The starting design is a 69-residue minibinder that lays two helices against a mostly helical surface of its target, a DUF2949 domain-containing protein from Cyanobacteriota.

Target sequence: MDTSPPQEDLISFLRYELAVPVDSINLGLRQSRHAPNLLPIVLWQYGLVSTQQLDQIFKWQEQQSQVRDSAPSWLRLG

Starting binder: NMIKKILIAIYQAQFQGLTKKLKAVMKERKRVKAAGKLSKKKLAEFEAKFQKIRNAHSKTFNKIPELEN

Computed backbone of the complex, before any changes:
Amino acid sequence: MDTSPPQEDLISFLRYELAVPVDSINLGLRQSRHAPNLLPIVLWQYGLVSTQQLDQIFKWQEQQSQVRDSAPSWLRLG
Amino acid sequence: NMIKKILIAIYQAQFQGLTKKLKAVMKERKRVKAAGKLSKKKLAEFEAKFQKIRNAHSKTFNKIPELEN
Repeated sequence: MDTSPPQEDLISFLRYELAVPVDSINLGLRQSRHAPNLLPIVLWQYGLVSTQQLDQIFKWQEQQSQVRDSAPSWLRLG
Repeated sequence: NMIKKILIAIYQAQFQGLTKKLKAVMKERKRVKAAGKLSKKKLAEFEAKFQKIRNAHSKTFNKIPELEN
């Protein structure tokens, strides 16, 4: 049922919550097709989202990964 | 091919480290802004750090496709 990749939820967040233009999202998707989990950084490095918007994306992703019974792999990005 | 897998893992680890540095600089900018100390000079320093990190991300990111298809 809700087995869609988290990337589709991310695209919805970008489009509807942050109002990122669809053309910008599509460009980021093309450039990040080999590493879909990197879409936010790719958008940011192309200047398609601001640093403030990137922070909002990171906060949203942390909320999505707050499953208490999962290993907190996102806390070990360093 | 073992060598390609090792190189990809190295570049992915470098990319993750750059992202960690980016998040740390973003947190510091928020603290400075919240304290009311985000002067023009301080803002320029943060923007320069962001640009360095952006350039490093782009360079590292482009190497991963060269190692895969």

Nothing here is measured in a laboratory: the structures and all effects on binding are computed.

On the binder's first helix, Phe15 rests on target Leu38 and Ile41, Met26 nestles against target Leu54 and Phe58, and Lys30 pairs with target Asp55. On the second, Arg54 lies against target Trp44 and Gln45, His57 meets target Ile41, and Phe61 reaches target Leu38 and Val42. Every edit is to the binder, and each mutant is compared with the baseline, the best design so far.

Problem: What does Arg54→Leu do on the second helix?

Solution: It is predicted to weaken binding greatly. Arginine lies along target Trp44 and Gln45, and the shorter, branched leucine may cover them poorly. The mutant cannot be placed reliably on the target, so this remains an inference.

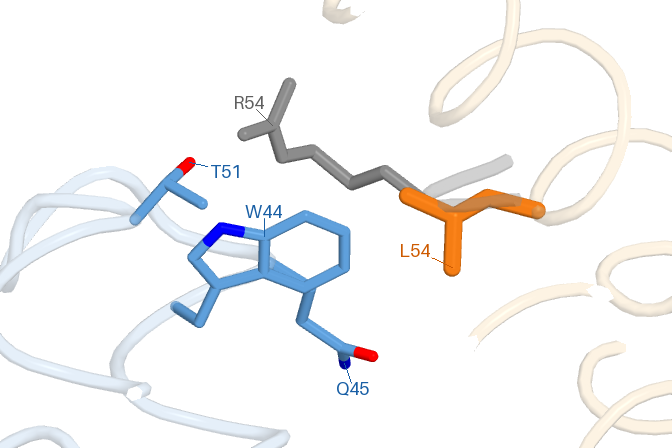
Arg54→Leu overlaid on the earlier pose, with the old side chain gray, the new one orange, and target Trp44, Gln45 and Thr51 blue. Only one of the repeated predictions is pictured each time, with dashes for its possible hydrogen bonds; a bond that most other predictions lack is treated as absent in the text.

Problem: How do Phe50→Trp, Phe61→Asn and Glu68→Tyr fare together on the same helix?

Solution: They come out behind in the prediction, with no dependable bound structure. Small, polar asparagine may be a poor replacement for the ring against target Leu38 and Val42, though the other edits could contribute.

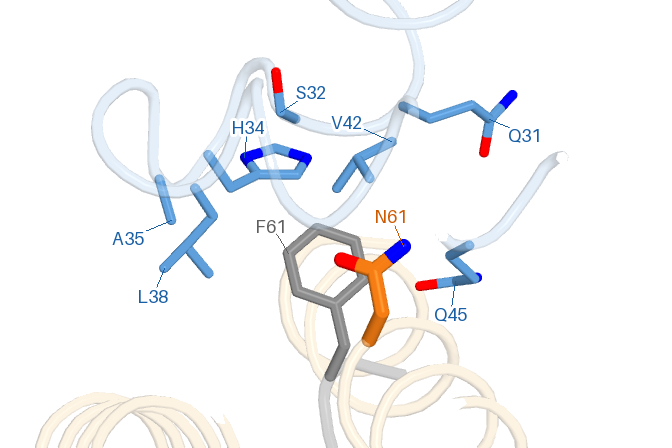
Phe61→Asn beside target His34, Leu38 and Val42.

Problem: What follows from Lys30→Arg and Phe50→Tyr, one on each helix?

Solution: The pair is predicted to strengthen binding and enters the baseline. Arg30 keeps the salt bridge to target Asp55 and adds packing against target Lys59, despite their like charges. Tyr50 stays on target Thr51, while binder His57 gains a backbone hydrogen bond to target Gln45. Neither edit can be credited alone.

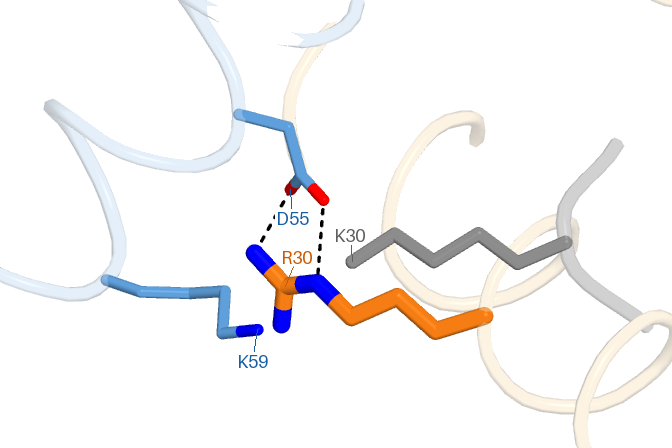
Lys30→Arg with target Asp55 and Lys59.

Problem: What is the effect of Met26→Tyr with His57→Trp?

Solution: Predicted binding weakens sharply, and the mutant's placement is uncertain. Flexible Met26 fits among target Thr51, Leu54, Asp55 and Phe58, and His57 against target Ile41 and Gln45. Bulkier rings may crowd either site.

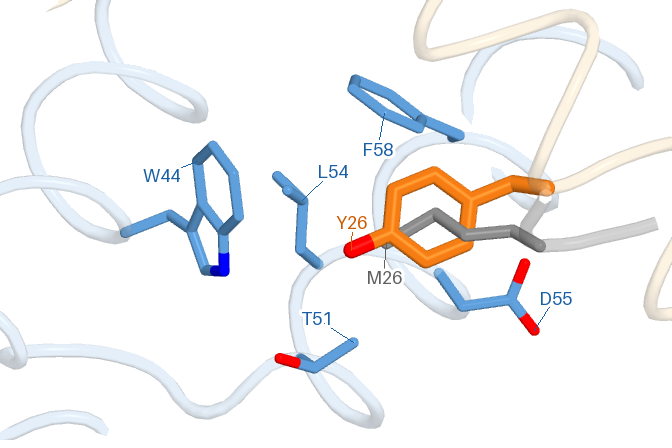
Met26→Tyr among target Thr51, Leu54, Asp55 and Phe58.

Problem: How does Phe61→Leu compare on its own?

Solution: It comes out about level in the prediction and is not kept. Leucine touches target Leu38, where the baseline's ring touches target Val42, suggesting that one hydrophobic contact can stand in for another.

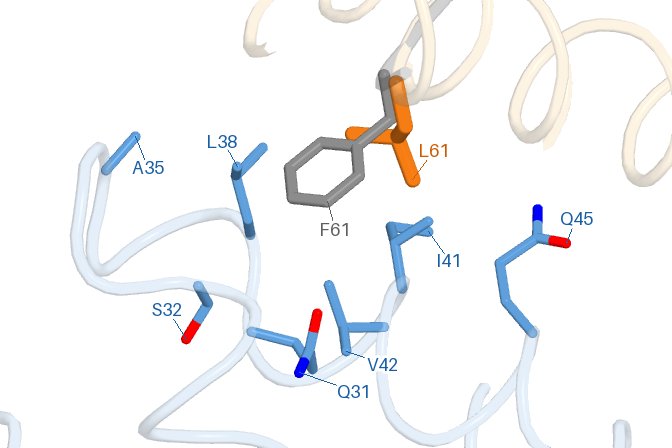
Phe61→Leu near target Leu38, Ile41 and Val42.

Problem: What happens with Arg29→Ala, Arg30→Val and Glu68→Gln?

Solution: The mutant falls far behind in the prediction and finds no reliable fit. Binder Arg29 and Glu68 have little contact to lose, so the likeliest cost is Arg30's salt bridge to target Asp55, which valine cannot form.

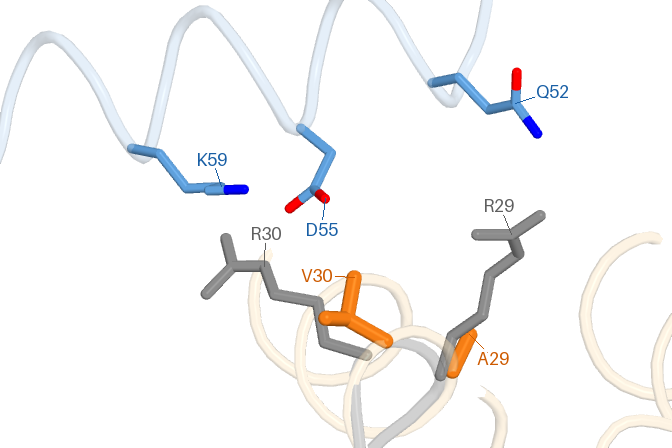
Arg30→Val and Arg29→Ala overlaid on the earlier pose, near target Gln52, Asp55 and Lys59.

Problem: Where do Thr19→Phe, Lys27→Arg and Arg54→Tyr leave the design?

Solution: It comes out behind in the prediction. Yet Phe19 extends beyond threonine's contact with target Ile41 to target Asn37, Leu38 and Phe58. Arg27 forms a salt bridge with target Glu62, and Tyr54 hydrogen-bonds to the backbone of target Gln45. These added contacts do not explain the loss.

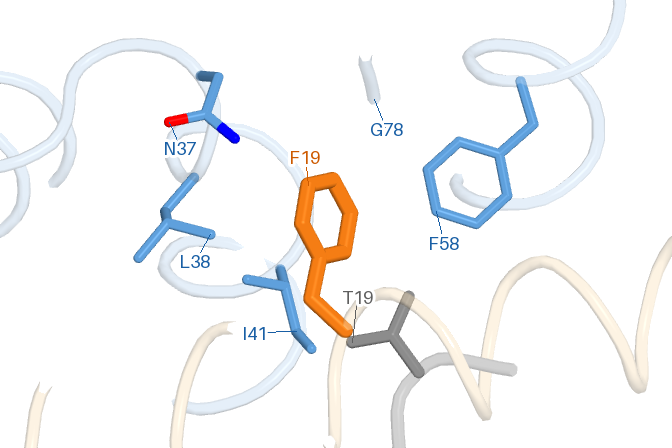
Thr19→Phe among target Asn37, Leu38, Ile41 and Phe58.

Problem: Do Arg29→Lys and Tyr50→Met shift the outcome?

Solution: Predicted binding is essentially unchanged, and the baseline stays. Neither side chain at binder position 29 steadily engages the target. Methionine takes over the contact with target Thr51, which apparently does not require a ring.

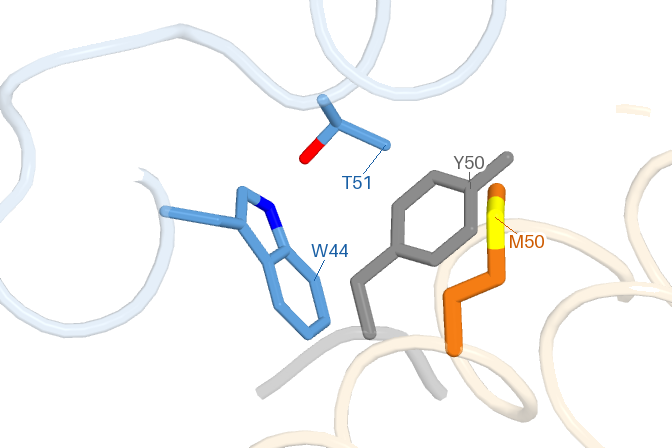
Tyr50→Met beside target Trp44 and Thr51.

Problem: What comes of combining Gln12→Val, Lys27→Arg and Arg54→Phe?

Solution: This mutant comes out ahead in the prediction, and all three edits carry forward. Phe54 keeps the packing on target Trp44 and Gln45 and adds a backbone hydrogen bond to the latter. Its ring, like arginine's tip, offers a flat face that leucine lacks. Binder Arg27 and Arg30 both gain salt bridges to target Glu62, while Val12 only grazes target Ala35. The earlier losing mutant with Arg27 and Tyr54 shares much of this chemistry, so the exact combination seems to matter.

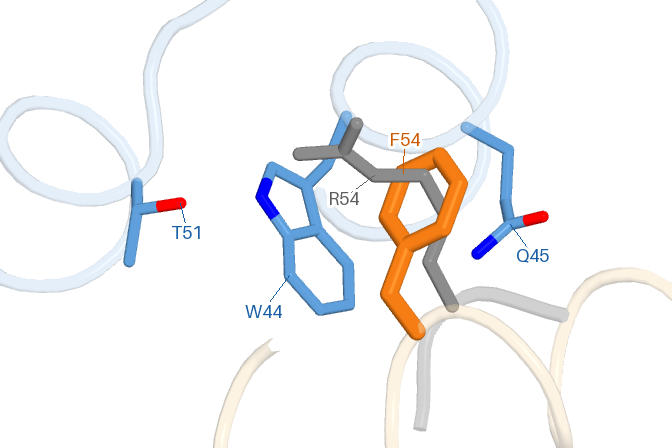
Arg54→Phe with target Trp44, Gln45 and Thr51.

Problem: How does the design respond to Gln16→Val, Tyr50→Asn and His57→Thr?

Solution: The prediction is roughly a tie, so none is adopted. Thr57 preserves packing on target Ile41 and Gln45, binder position 16 remains marginal, and Asn50 loosens the contact with target Thr51 at no evident net cost.

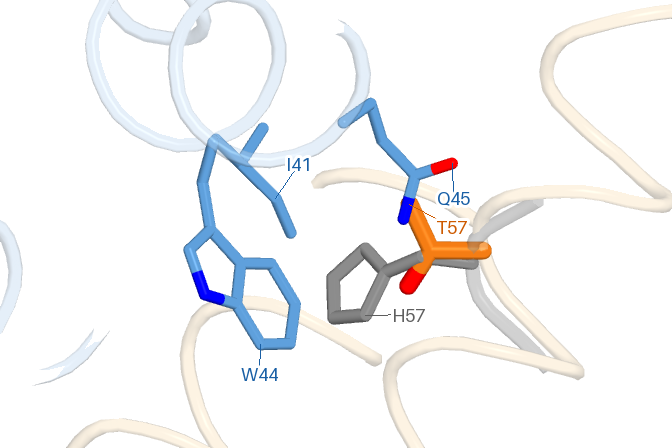
His57→Thr beside target Ile41, Trp44 and Gln45.

Problem: What does Phe15→Ala do on the first helix?

Solution: It is predicted to strengthen binding greatly and joins the baseline. Alanine gives up target Ile41 but still touches target Leu38. Binder Tyr11 now reaches that leucine too, and binder Gln16 hydrogen-bonds to target Asn37. The ring may have been keeping this stretch of helix from settling against the target.

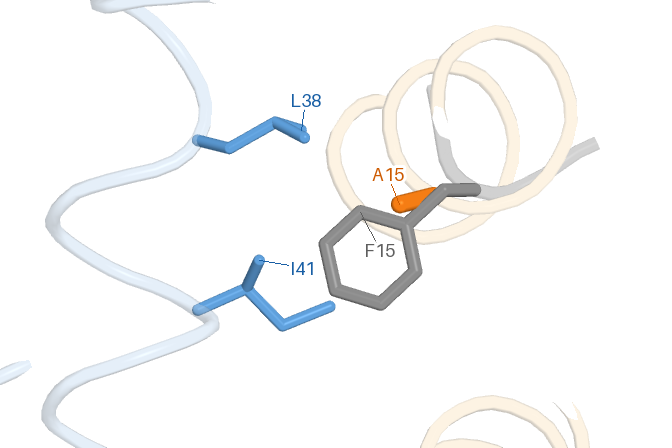
Phe15→Ala with target Leu38 and Ile41.

Problem: What about Thr19→Ala, Phe54→Arg and His57→Met?

Solution: Together they are predicted to weaken binding. Ala19 loses threonine's contact with target Phe58, and Met57 loses histidine's hydrogen bond and packing with target Gln45. Arg54 still covers target Trp44 and Gln45, but binder Tyr11 and Ala15 leave target Leu38, so the cost may be spread widely.

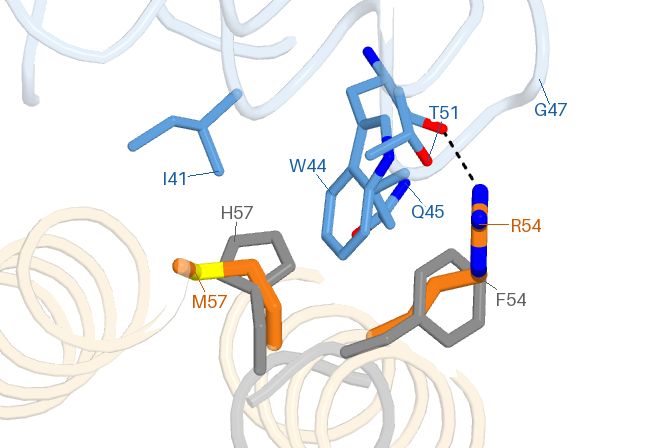
Phe54→Arg and His57→Met near target Ile41, Trp44 and Gln45.

Problem: How do Leu18→Val and His57→Ile fare?

Solution: They land far behind in the prediction. Val18 loses a faint contact with target Ile41, and Ile57 packs against target Gln45 without histidine's hydrogen bond. Several first-helix contacts also vanish. Both new side chains branch near the backbone, which might disturb how the helices sit, although similarly branched Thr57 is tolerated in an earlier mutant.

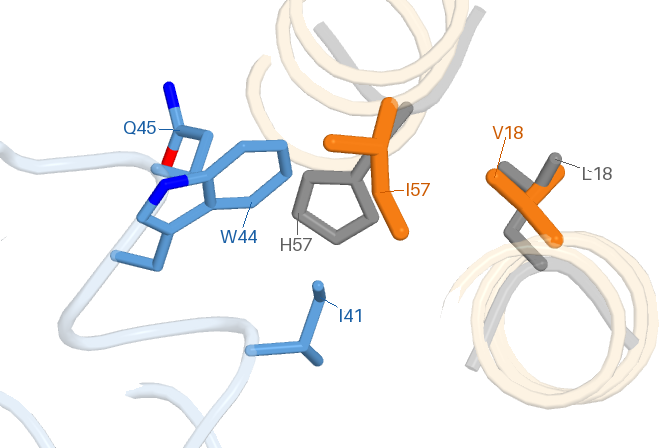
His57→Ile and Leu18→Val near target Ile41, Trp44 and Gln45.

Problem: What results from Arg30→Lys with Phe61→Tyr?

Solution: Binding is predicted to weaken. Lysine keeps the salt bridge to target Asp55 but loses the one to target Glu62, perhaps because it lacks arginine's broad charged tip. Tyr61 gains a hydrogen bond to the backbone of target Gln31 while leaving target Gln45 and Tyr46. Either edit could be responsible.

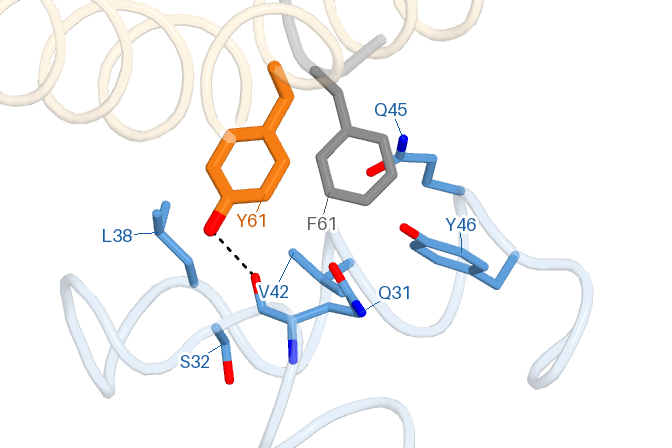
Phe61→Tyr among target Gln31, Leu38, Val42 and Tyr46.

Problem: What do Lys23→Thr, Arg27→Leu and Arg30→His do along the first helix?

Solution: They put the mutant far behind in the prediction, without a trustworthy bound structure. The original residues contact target Phe58 and pair with target Asp55 and Glu62. Removing three positive charges probably leaves that acidic patch poorly matched.

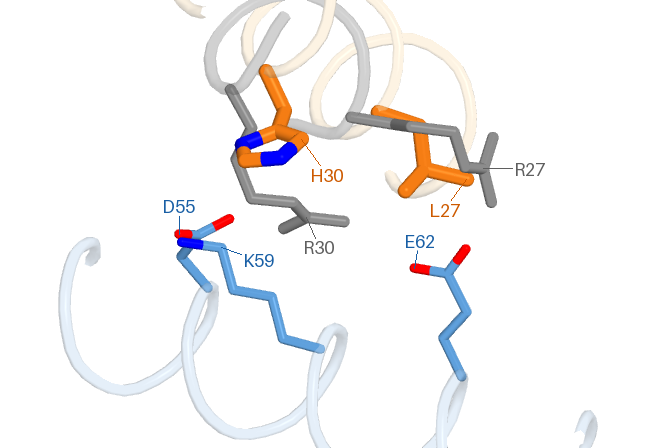
Arg30→His and Arg27→Leu with target Asp55, Lys59 and Glu62.

Problem: How does Lys23→Phe perform alone?

Solution: Predicted binding stays about the same, and lysine is retained. The ring keeps the contact with target Phe58 and adds target Glu62, Trp74 and Leu75, but touching more surface brings no clear benefit here.

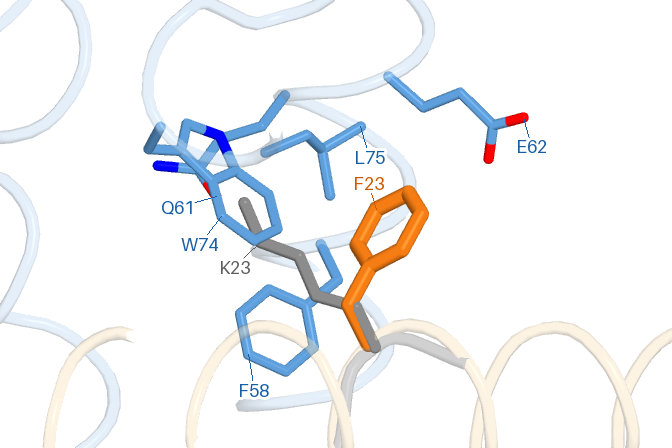
Lys23→Phe among target Phe58, Glu62, Trp74 and Leu75.

Problem: What is the outcome of Val12→Phe with His57→Asn?

Solution: A large weakening of binding is predicted. Asn57 retains histidine's partners, including the hydrogen bond to target Gln45. Phe12 presses on target His34, Ala35 and Leu38, which valine only brushes, while binder Tyr11 and Gln16 lose packing. The ring may prop the helix away, though its effect is not isolated.

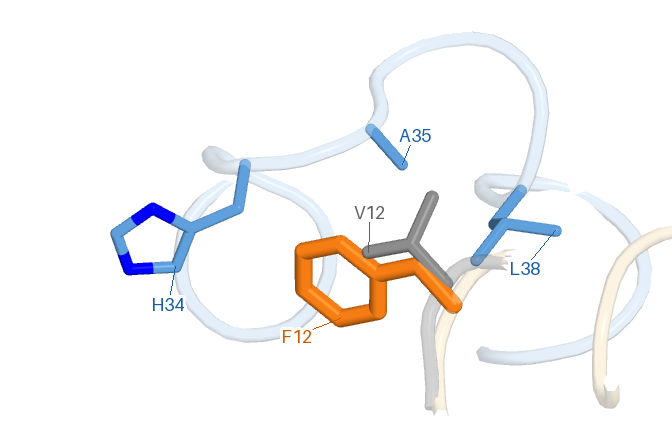
Val12→Phe beside target His34, Ala35 and Leu38.

Problem: Where do Val12→Met, Tyr50→Glu and Glu68→Trp place the design?

Solution: It comes out behind in the prediction. Trp68 forfeits the baseline's salt bridge to target Arg33, and Glu50 scarcely reaches target Thr51. Met12 rests on target Ala35, but nearby first-helix contacts disappear. Any of these losses may contribute.

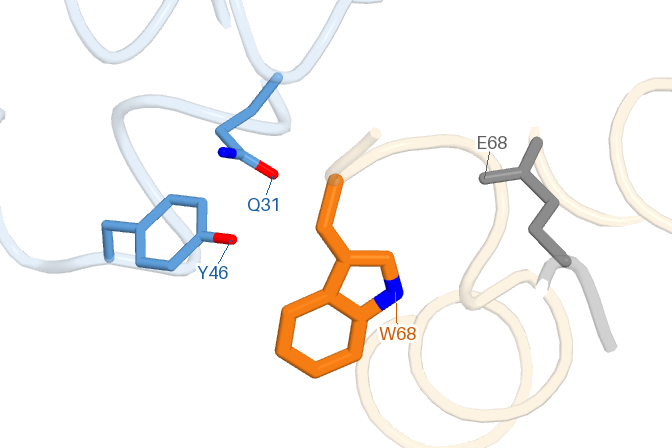
Glu68→Trp near target Gln31 and Tyr46, with the old binder overlaid on the new pose.

The best design overall carries Gln12→Val, Phe15→Ala, Lys27→Arg, Lys30→Arg, Phe50→Tyr and Arg54→Phe. It comes out far ahead of the start in the prediction, with a confidently modelled interface.

Final binder: NMIKKILIAIYVAQAQGLTKKLKAVMRERRRVKAAGKLSKKKLAEFEAKYQKIFNAHSKTFNKIPELEN

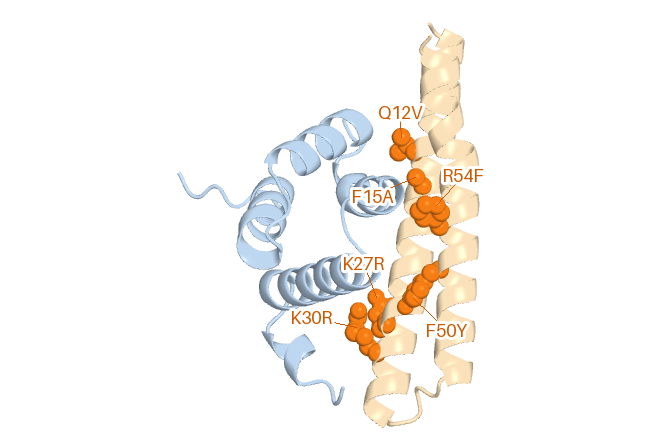
The final complex, with the target pale blue, the binder pale orange and side chains that differ from the start as orange spheres.

On the binder's first helix, the predictions favor a small side chain at position 15, the only gain traced to a single edit, with Tyr11 and Gln16 meeting target Leu38 and Asn37. Binder Leu22 and Met26 supply hydrophobic packing around target Leu54 and Phe58, and arginines at 27 and 30 suit the acidic patch of target Asp55 and Glu62.

On the second helix, they favor phenylalanine at 54 against target Trp44, histidine at 57 beside target Gln45, a hydrophobic side chain at 61, and glutamate at 68 near target Arg33. Binder positions 23 and 50 allow some variety. The predictions argue against leucine at 54 and, less certainly because the edits come in groups, against bulk at 12, 19, 26 or 57 and against removing the arginines at 27 and 30. Extra contacts alone are no assurance of stronger predicted binding.